Substitutions in a minibinder designed against endoribonuclease L-PSP

The starting design was a helical minibinder of 64 residues, directed at endoribonuclease L-PSP from Dacrymycetaceae.

Starting design: MILTRKEAKEIVKKALNDPEFLKEFNEEQISYMRKEAKRGSLEDLEQLLVIINGIKASEVEVID

Target: MSVKRITVAEAPTPVAPYSHAVAFNGTLYVSGQIPTVGKTGNIVEGGIREQVRESLTNLKVVLDGAGSGIDMVMKCNVYLKDMNDFNDMNDVYGEFFAEHKPARTAVQVARLPRDVMVEIECVAALKA

Folding the sequences together gives this model.
């Protein structure tokens, strides 16, 4: 079986060498989503709640465009600039995942691309 | 769609010189698309065609 590299037209256009997602054997590996708005990729205005919502919205766009969906996510990794944002992050995260809870890791990191407050990646199943 | 590398390069070249297409992107995005177009691998061209035509990755293949 071959690795399939997936670009999703509706997702922010890449500025570096990565695919929006990569599929192998029914499993989809989705690149970390930072809180960019639309195709142009400007960082959303606001704090952690706005940034988590935008990152998860971008994640959903990639999942849907790649033949998956929020309900097919198996594992999420949440990377926070500041762990004090954990509860605010969870409030927004629950808007997407309360019904279909994936496995999860959440950690604080030293720095994120473009100095954003959050990056979220996931592994999902492809729909049949 | 199934395209030869030559056909794909022509479509990509036209799009990357079309101001109406380019207005949707910032300078960093445009610069990176041009870099991929210059490299011009089959995968680069397929990814650019996805973006240009607004289609799914499963709907395009570029062949030699």
């Amino acid at each position: 079986m071959s690795v399939k590299r997936i670009t999703v037209a509706e997702a922010p256009t890449p500025v570096a060498p990565y695919s929006h997602a990569v599929a192998f054997n029914g499993t989809l590996y989705v690149s970390g989503q930072i809180p960019t708005v639309g195709k142009t990729g400007n960082i959303v205005e606001g704090g952690i709640r706005e940034q988590v919502r935008e990152s998860l919205t971008n994640l959903k766009v990639v999942l849907d465009g790649a033949g998956s969906g929020i309900d097919m996510v198996m594992k999420c990794n949440v990377y926070l600039k500041d762990m004090n944002d954990f509860n605010d992050m969870n409030d927004v995260y629950g808007e997407f995942f309360a019904e279909h809870k994936p496995a999860r890791t959440a950690v604080q990191v030293a720095r994120l691309p473009r100095d954003v407050m959050v990056e979220i990646e996931c592994v999902a199943a492809l729909k049949a | 769609m199934i395209l030869t590398r030559k056909e794909a390069k022509e479509i990509v070249k036209k799009a990357l010189n079309d101001p109406e297409f380019l207005k949707e992107f910032n300078e960093e995005q445009i610069s990176y698309m041009r870099k991929e177009a210059k490299r011009g691998s089959l995968e680069d061209l397929e990814q650019l065609l996805v973006i240009i035509n607004g289609i799914k990755a499963s709907e395009v293949e570029v062949i030699d």

The binder's third helix lay along the target loop from Thr13 to Pro17, while its fourth helix and tail covered target Arg5 to Ala9. Binder residues 24 to 26 reached toward target Lys39 and Thr40. All structures and binding changes described here were computed, and none was measured experimentally. Each mutant was compared with the current lead, initially the starting design.

The first mutant changed glutamine 29 to glutamate and glutamate 43 to glutamine, and was predicted to bind far worse. It could not be placed reliably on the target. Gln29 had hydrogen-bonded to the backbone of target Thr13 and Lys39, and Glu43 had formed a salt bridge with target Arg5. Losing the amide's hydrogen donor or the charge pair could have been responsible.

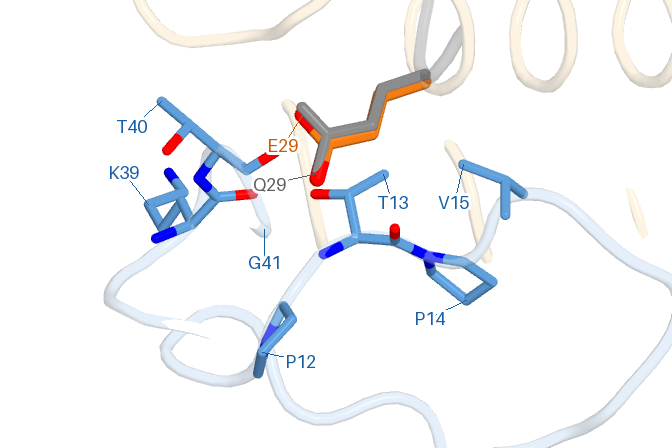
Glutamine 29 to glutamate, laid onto the earlier pose near target Thr13, Val15, Lys39 and Thr40, with the old side chain gray, the new one orange and target residues blue. The close-ups each come from a single predicted structure, whose polar contacts are dashed; some don't hold up in repeat predictions, and the text doesn't count them.

Changing glutamate 24 to aspartate and alanine 57 to serine gave better predicted binding. The shorter acid lost a salt bridge to target Lys39. In the binder's tail, Ser57 kept alanine's contact with target Ile6 and added a hydrogen bond to the Thr7 backbone, a plausible source of the gain. This mutant became the current lead.

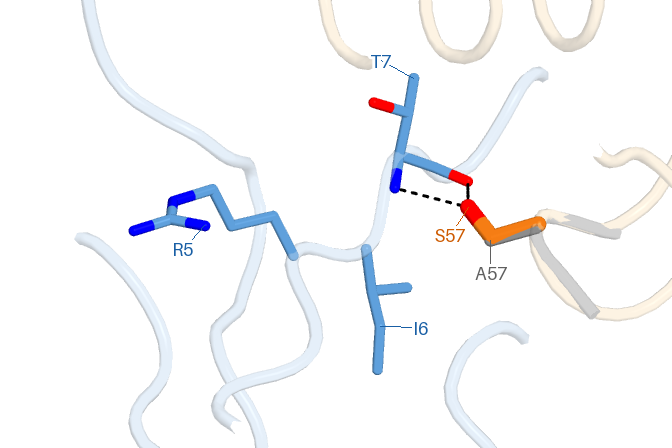
Alanine 57 to serine, beside target Arg5, Ile6 and Thr7.

With isoleucine 51 changed to threonine and serine 57 to glutamate, predicted binding was far worse, and no dependable pose emerged. Ile51, in the fourth helix, had rested against target Thr7. Either reducing that nonpolar surface or putting a long acid beside the target strand might have upset the fit.

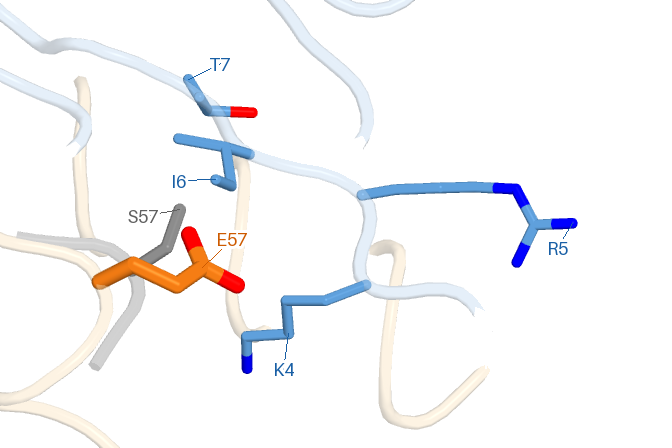
Serine 57 to glutamate, beside target Lys4 to Thr7.

Returning aspartate 24 to glutamate left predicted binding essentially unchanged, although the salt bridge to target Lys39 reappeared. The lead kept Asp24. Because this mutant differed from the start only by Ser57, it pointed to serine as the cause of the earlier gain.

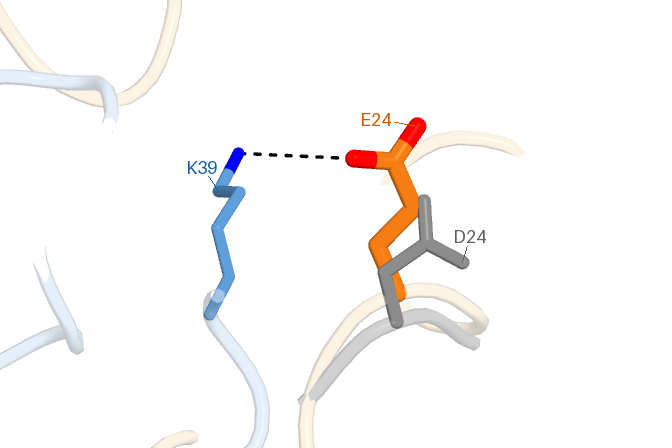
Aspartate 24 to glutamate, near target Lys39.

The substitution of glutamate 28 to tyrosine was predicted to bind far worse. Glu28, in the third helix, had lain against target Val15, and the mutant had no trustworthy pose. A rigid aromatic ring may have been too bulky where a flexible chain had fitted.

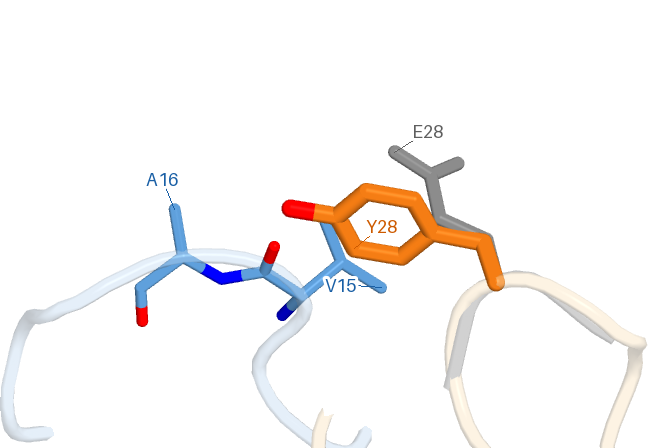
Glutamate 28 to tyrosine, laid onto the earlier pose beside target Val15 and Ala16.

A mutant combining phenylalanine 25 to histidine with glutamate 43 to valine was predicted to bind better. His25 gave up phenylalanine's contact with target Lys39 but stayed against Thr13, to which its polar ring now hydrogen-bonded. Val43 touched target Arg5 without a salt bridge. Binder Gln47 also gained hydrogen bonds to target Thr7 and the Tyr18 backbone. The two substitutions could not be credited separately, and both entered the current lead.

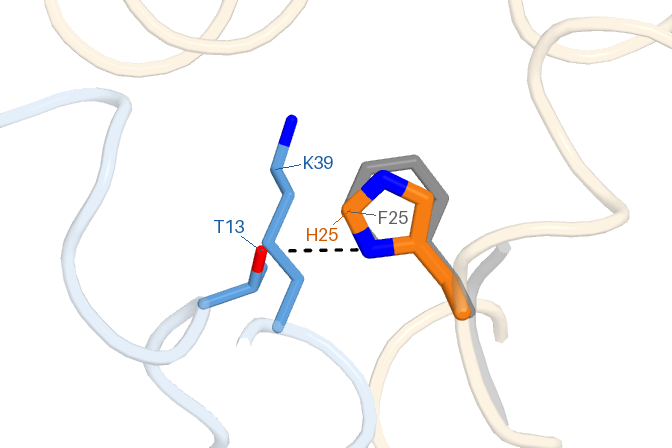
Phenylalanine 25 to histidine, near target Thr13 and Lys39.

Valine 43 to aspartate, together with valine 50 to alanine, made predicted binding far worse. Asp43 formed a salt bridge with target Arg5, but Ala50 touched only target Thr7, where valine had also reached Ala9. Binder Gln47 lost its bond to target Tyr18. New contacts from binder Lys56 and Ser57 suggested that the fourth helix and tail had shifted without benefit.

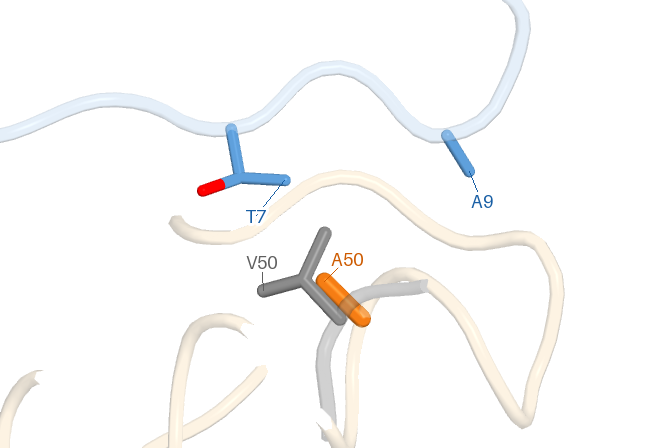
Valine 50 to alanine, beside target Thr7 and Ala9.

Aspartate 24 to asparagine made no appreciable difference to predicted binding. Acid and amide alike only grazed target Lys39 and Thr40, so the charge appeared dispensable. Binder Ile51 gained contact with target Thr13, but the lead stayed as it was.

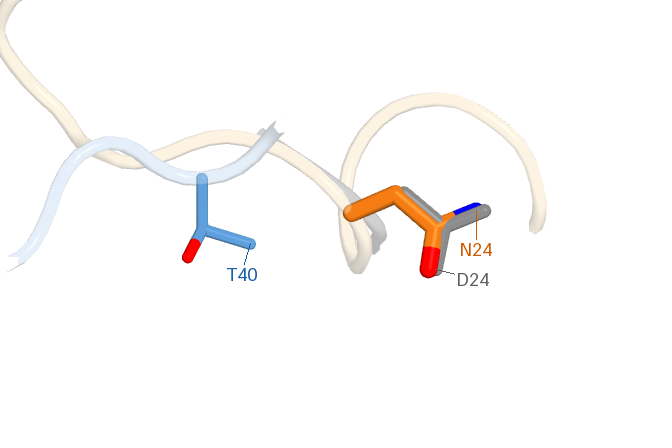
Aspartate 24 to asparagine, near target Thr40.

When glutamate 28 was changed to aspartate and glutamine 47 to leucine, the mutant was predicted to bind far worse. The shorter Asp28 scarcely reached target Val15. Leu47 still lay against target Thr7 but had no polar group to bond with it or with the Tyr18 backbone. Either loss could have mattered.

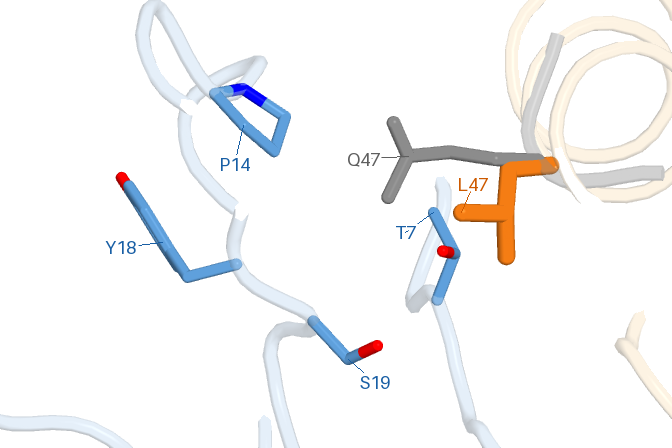
Glutamine 47 to leucine, among target Thr7, Pro14, Tyr18 and Ser19.

Isoleucine 55 to valine had a neutral predicted effect and was not retained. Both side chains, in the loop after the fourth helix, merely brushed target Ala9, so removing a methyl group probably cost little.

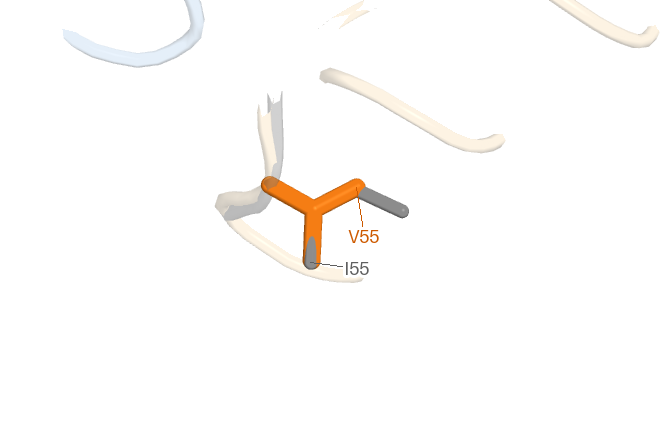
Isoleucine 55 to valine, with no target residue close enough to be drawn.

Changing glutamate 36 to glutamine, in the third helix, was predicted to improve binding. Neither residue made lasting contact with the target. Binder Ile51 gained contact with target Thr13, but that had occurred before without benefit, so the contacts did not explain the result. Gln36 joined the current lead.

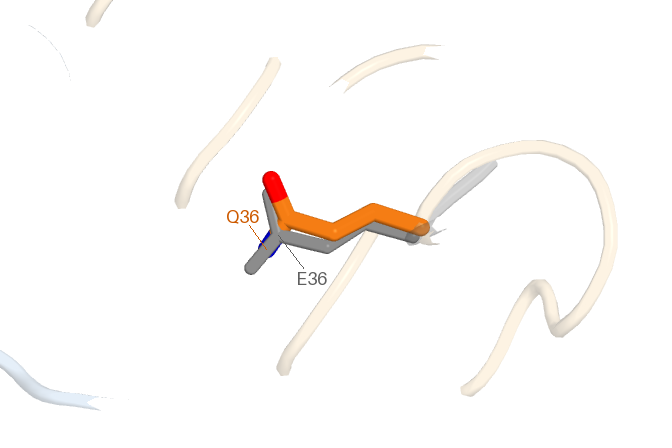
Glutamate 36 to glutamine, with no target residue near enough to show.

The mutant with asparagine 26 to serine and glutamine 47 to glycine was predicted to bind worse. Ser26, in the loop before the third helix, lost asparagine's hydrogen bond to the target Thr40 backbone. Gly47, lacking a side chain, lost the bonds to target Thr7 and Tyr18, and binder Ile51 parted from target Thr13.

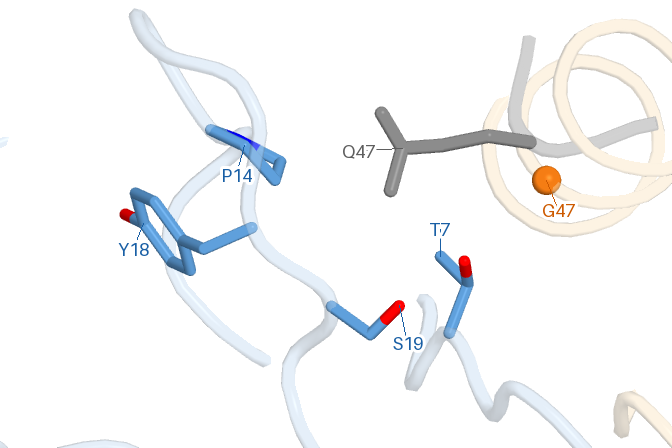
Glutamine 47 to glycine, near target Thr7, Pro14, Tyr18 and Ser19.

Pairing asparagine 26 to serine with glutamine 47 to isoleucine gave far worse predicted binding. The same hydrogen bonds disappeared, and a new one from binder Gln29 to the target Thr40 backbone did not compensate. Since both mutants carried Ser26, isoleucine appeared less suitable than glycine, perhaps because its branched, nonpolar bulk fitted this polar site poorly.

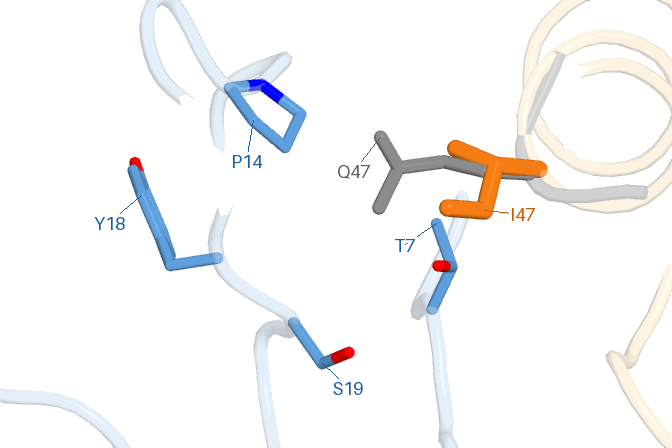
Glutamine 47 to isoleucine, near target Thr7, Pro14, Tyr18 and Ser19.

Predicted binding was worse after changing isoleucine 51 to valine and serine 57 to asparagine. Val51 kept contact with target Thr13 but no longer reached Thr7. Asn57 touched target Ile6 and bonded to the backbone of Arg5 as well as Thr7. The added hydrogen bonding may have been outweighed by lost packing at position 51 or extra bulk at 57.

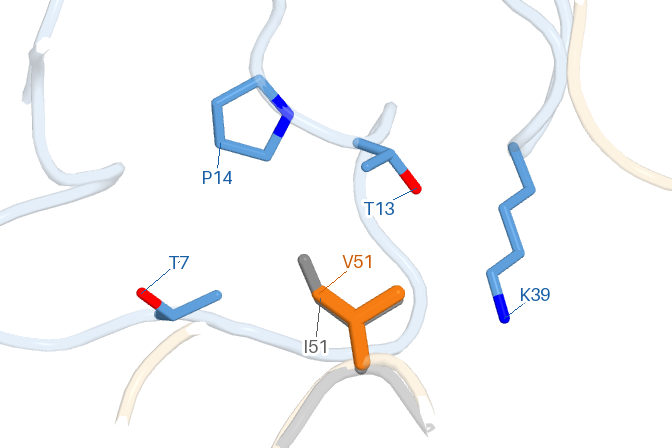
Isoleucine 51 to valine, among target Thr7, Thr13, Pro14 and Lys39.

Restoring two starting residues, aspartate 24 to glutamate and serine 57 to alanine, was predicted to weaken binding. Glu24 regained its salt bridge with target Lys39, while Ala57 touched target Ile6 but lost the bond to the Thr7 backbone. As Glu24 alone had been neutral earlier, the missing hydroxyl was the likelier cause.

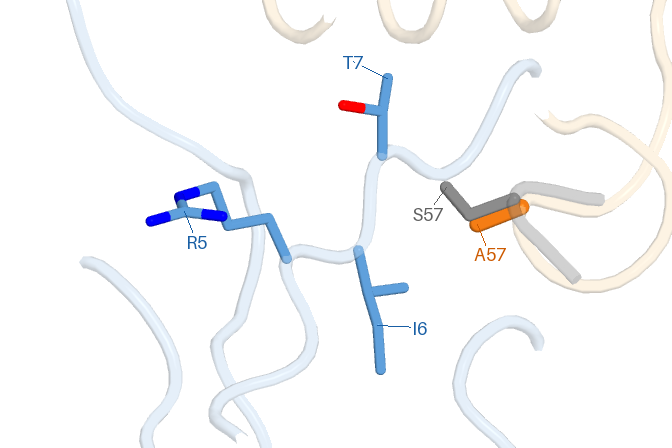
Serine 57 to alanine, beside target Arg5, Ile6 and Thr7.

Valine 43 to alanine was predicted to bind about as well as the lead, which kept valine. Both residues had only marginal contact with target Arg5, suggesting that little depended on nonpolar bulk here.

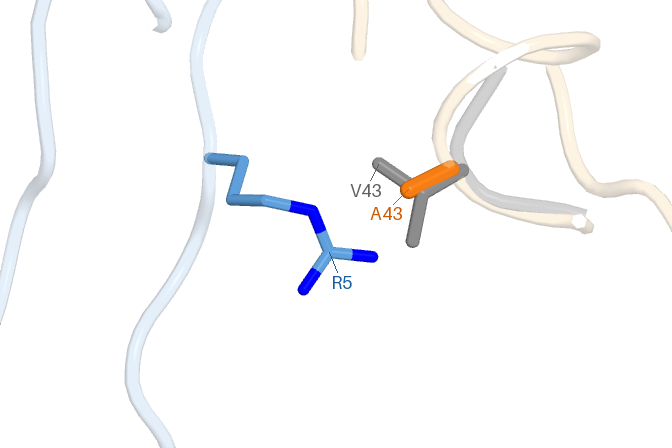
Valine 43 to alanine, near target Arg5.

For serine 57 to valine, the prediction was far worse binding. Valine lay against target Ile6, but its side chain could not hydrogen-bond to the Thr7 backbone. Alanine had lacked that bond too and had cost less, so valine's branching probably added a steric penalty.

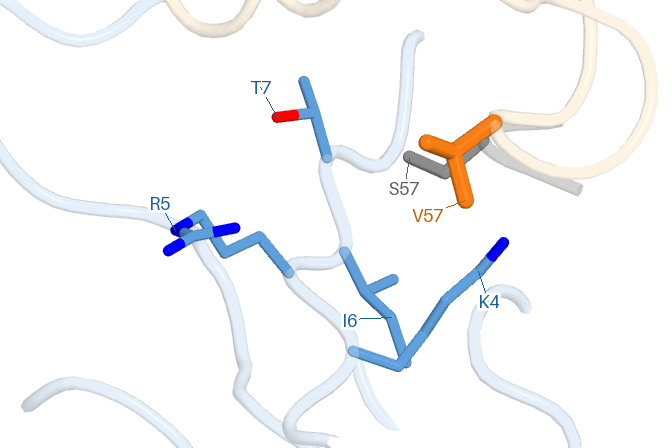
Serine 57 to valine, beside target Lys4 to Thr7.

Aspartate 24 to asparagine, now made in the Gln36 background, again left predicted binding about level. Both residues stayed at the fringe of target Lys39 and Thr40, and Asp24 was kept.

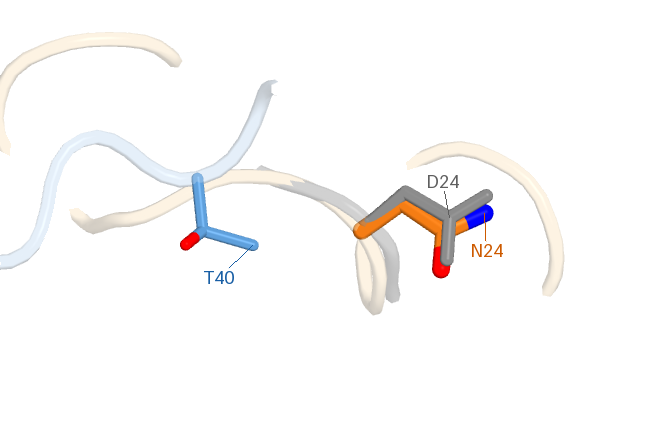
Aspartate 24 to asparagine, beside target Thr40.

The best design overall carried Asp24, His25, Gln36, Val43 and Ser57 in place of the starting residues. It was predicted to bind far better than the start, with a confidently modelled interface.

Final design: MILTRKEAKEIVKKALNDPEFLKDHNEEQISYMRKQAKRGSLVDLEQLLVIINGIKSSEVEVID

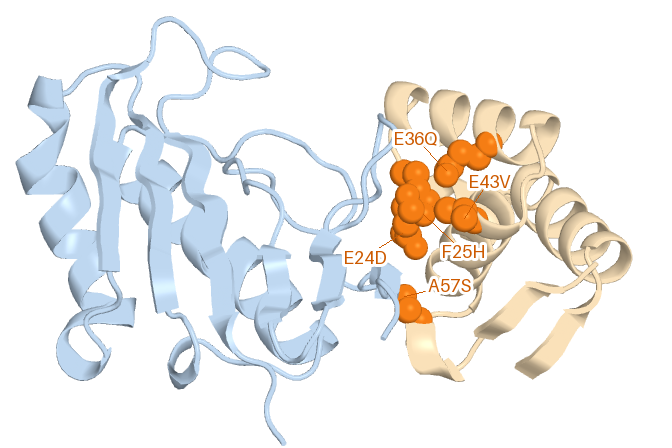
The whole final complex, with the target pale blue, the binder pale orange and the side chains that differ from the start as orange spheres.

The predictions favored a binder that offered hydrogen bonds to this target's exposed backbone and threonines. Binder position 57 was the clearest case, where a small serine bonded to the target Thr7 backbone. Evidence from paired substitutions also favored binder Gln47 against target Thr7 and Tyr18, His25 against Thr13, Gln29 against the Thr13 and Lys39 backbone, and Asn26 against the Thr40 backbone. Full-sized nonpolar residues, binder Val50 and Ile51, were preferred over target Thr7, Ala9 and Thr13, as was a long, flexible Glu28 beside target Val15. Binder Tyr32 and Met33 covered the target's Thr13 to Pro17 loop but were never varied, and the preference for Gln36 remained unexplained.

Salt bridges to target Arg5 and Lys39 brought no evident predicted advantage. The changes to avoid were an aromatic ring at binder position 28 and a branched side chain at 57, and probably also nonpolar replacements at 47 and smaller residues at 50 or 51.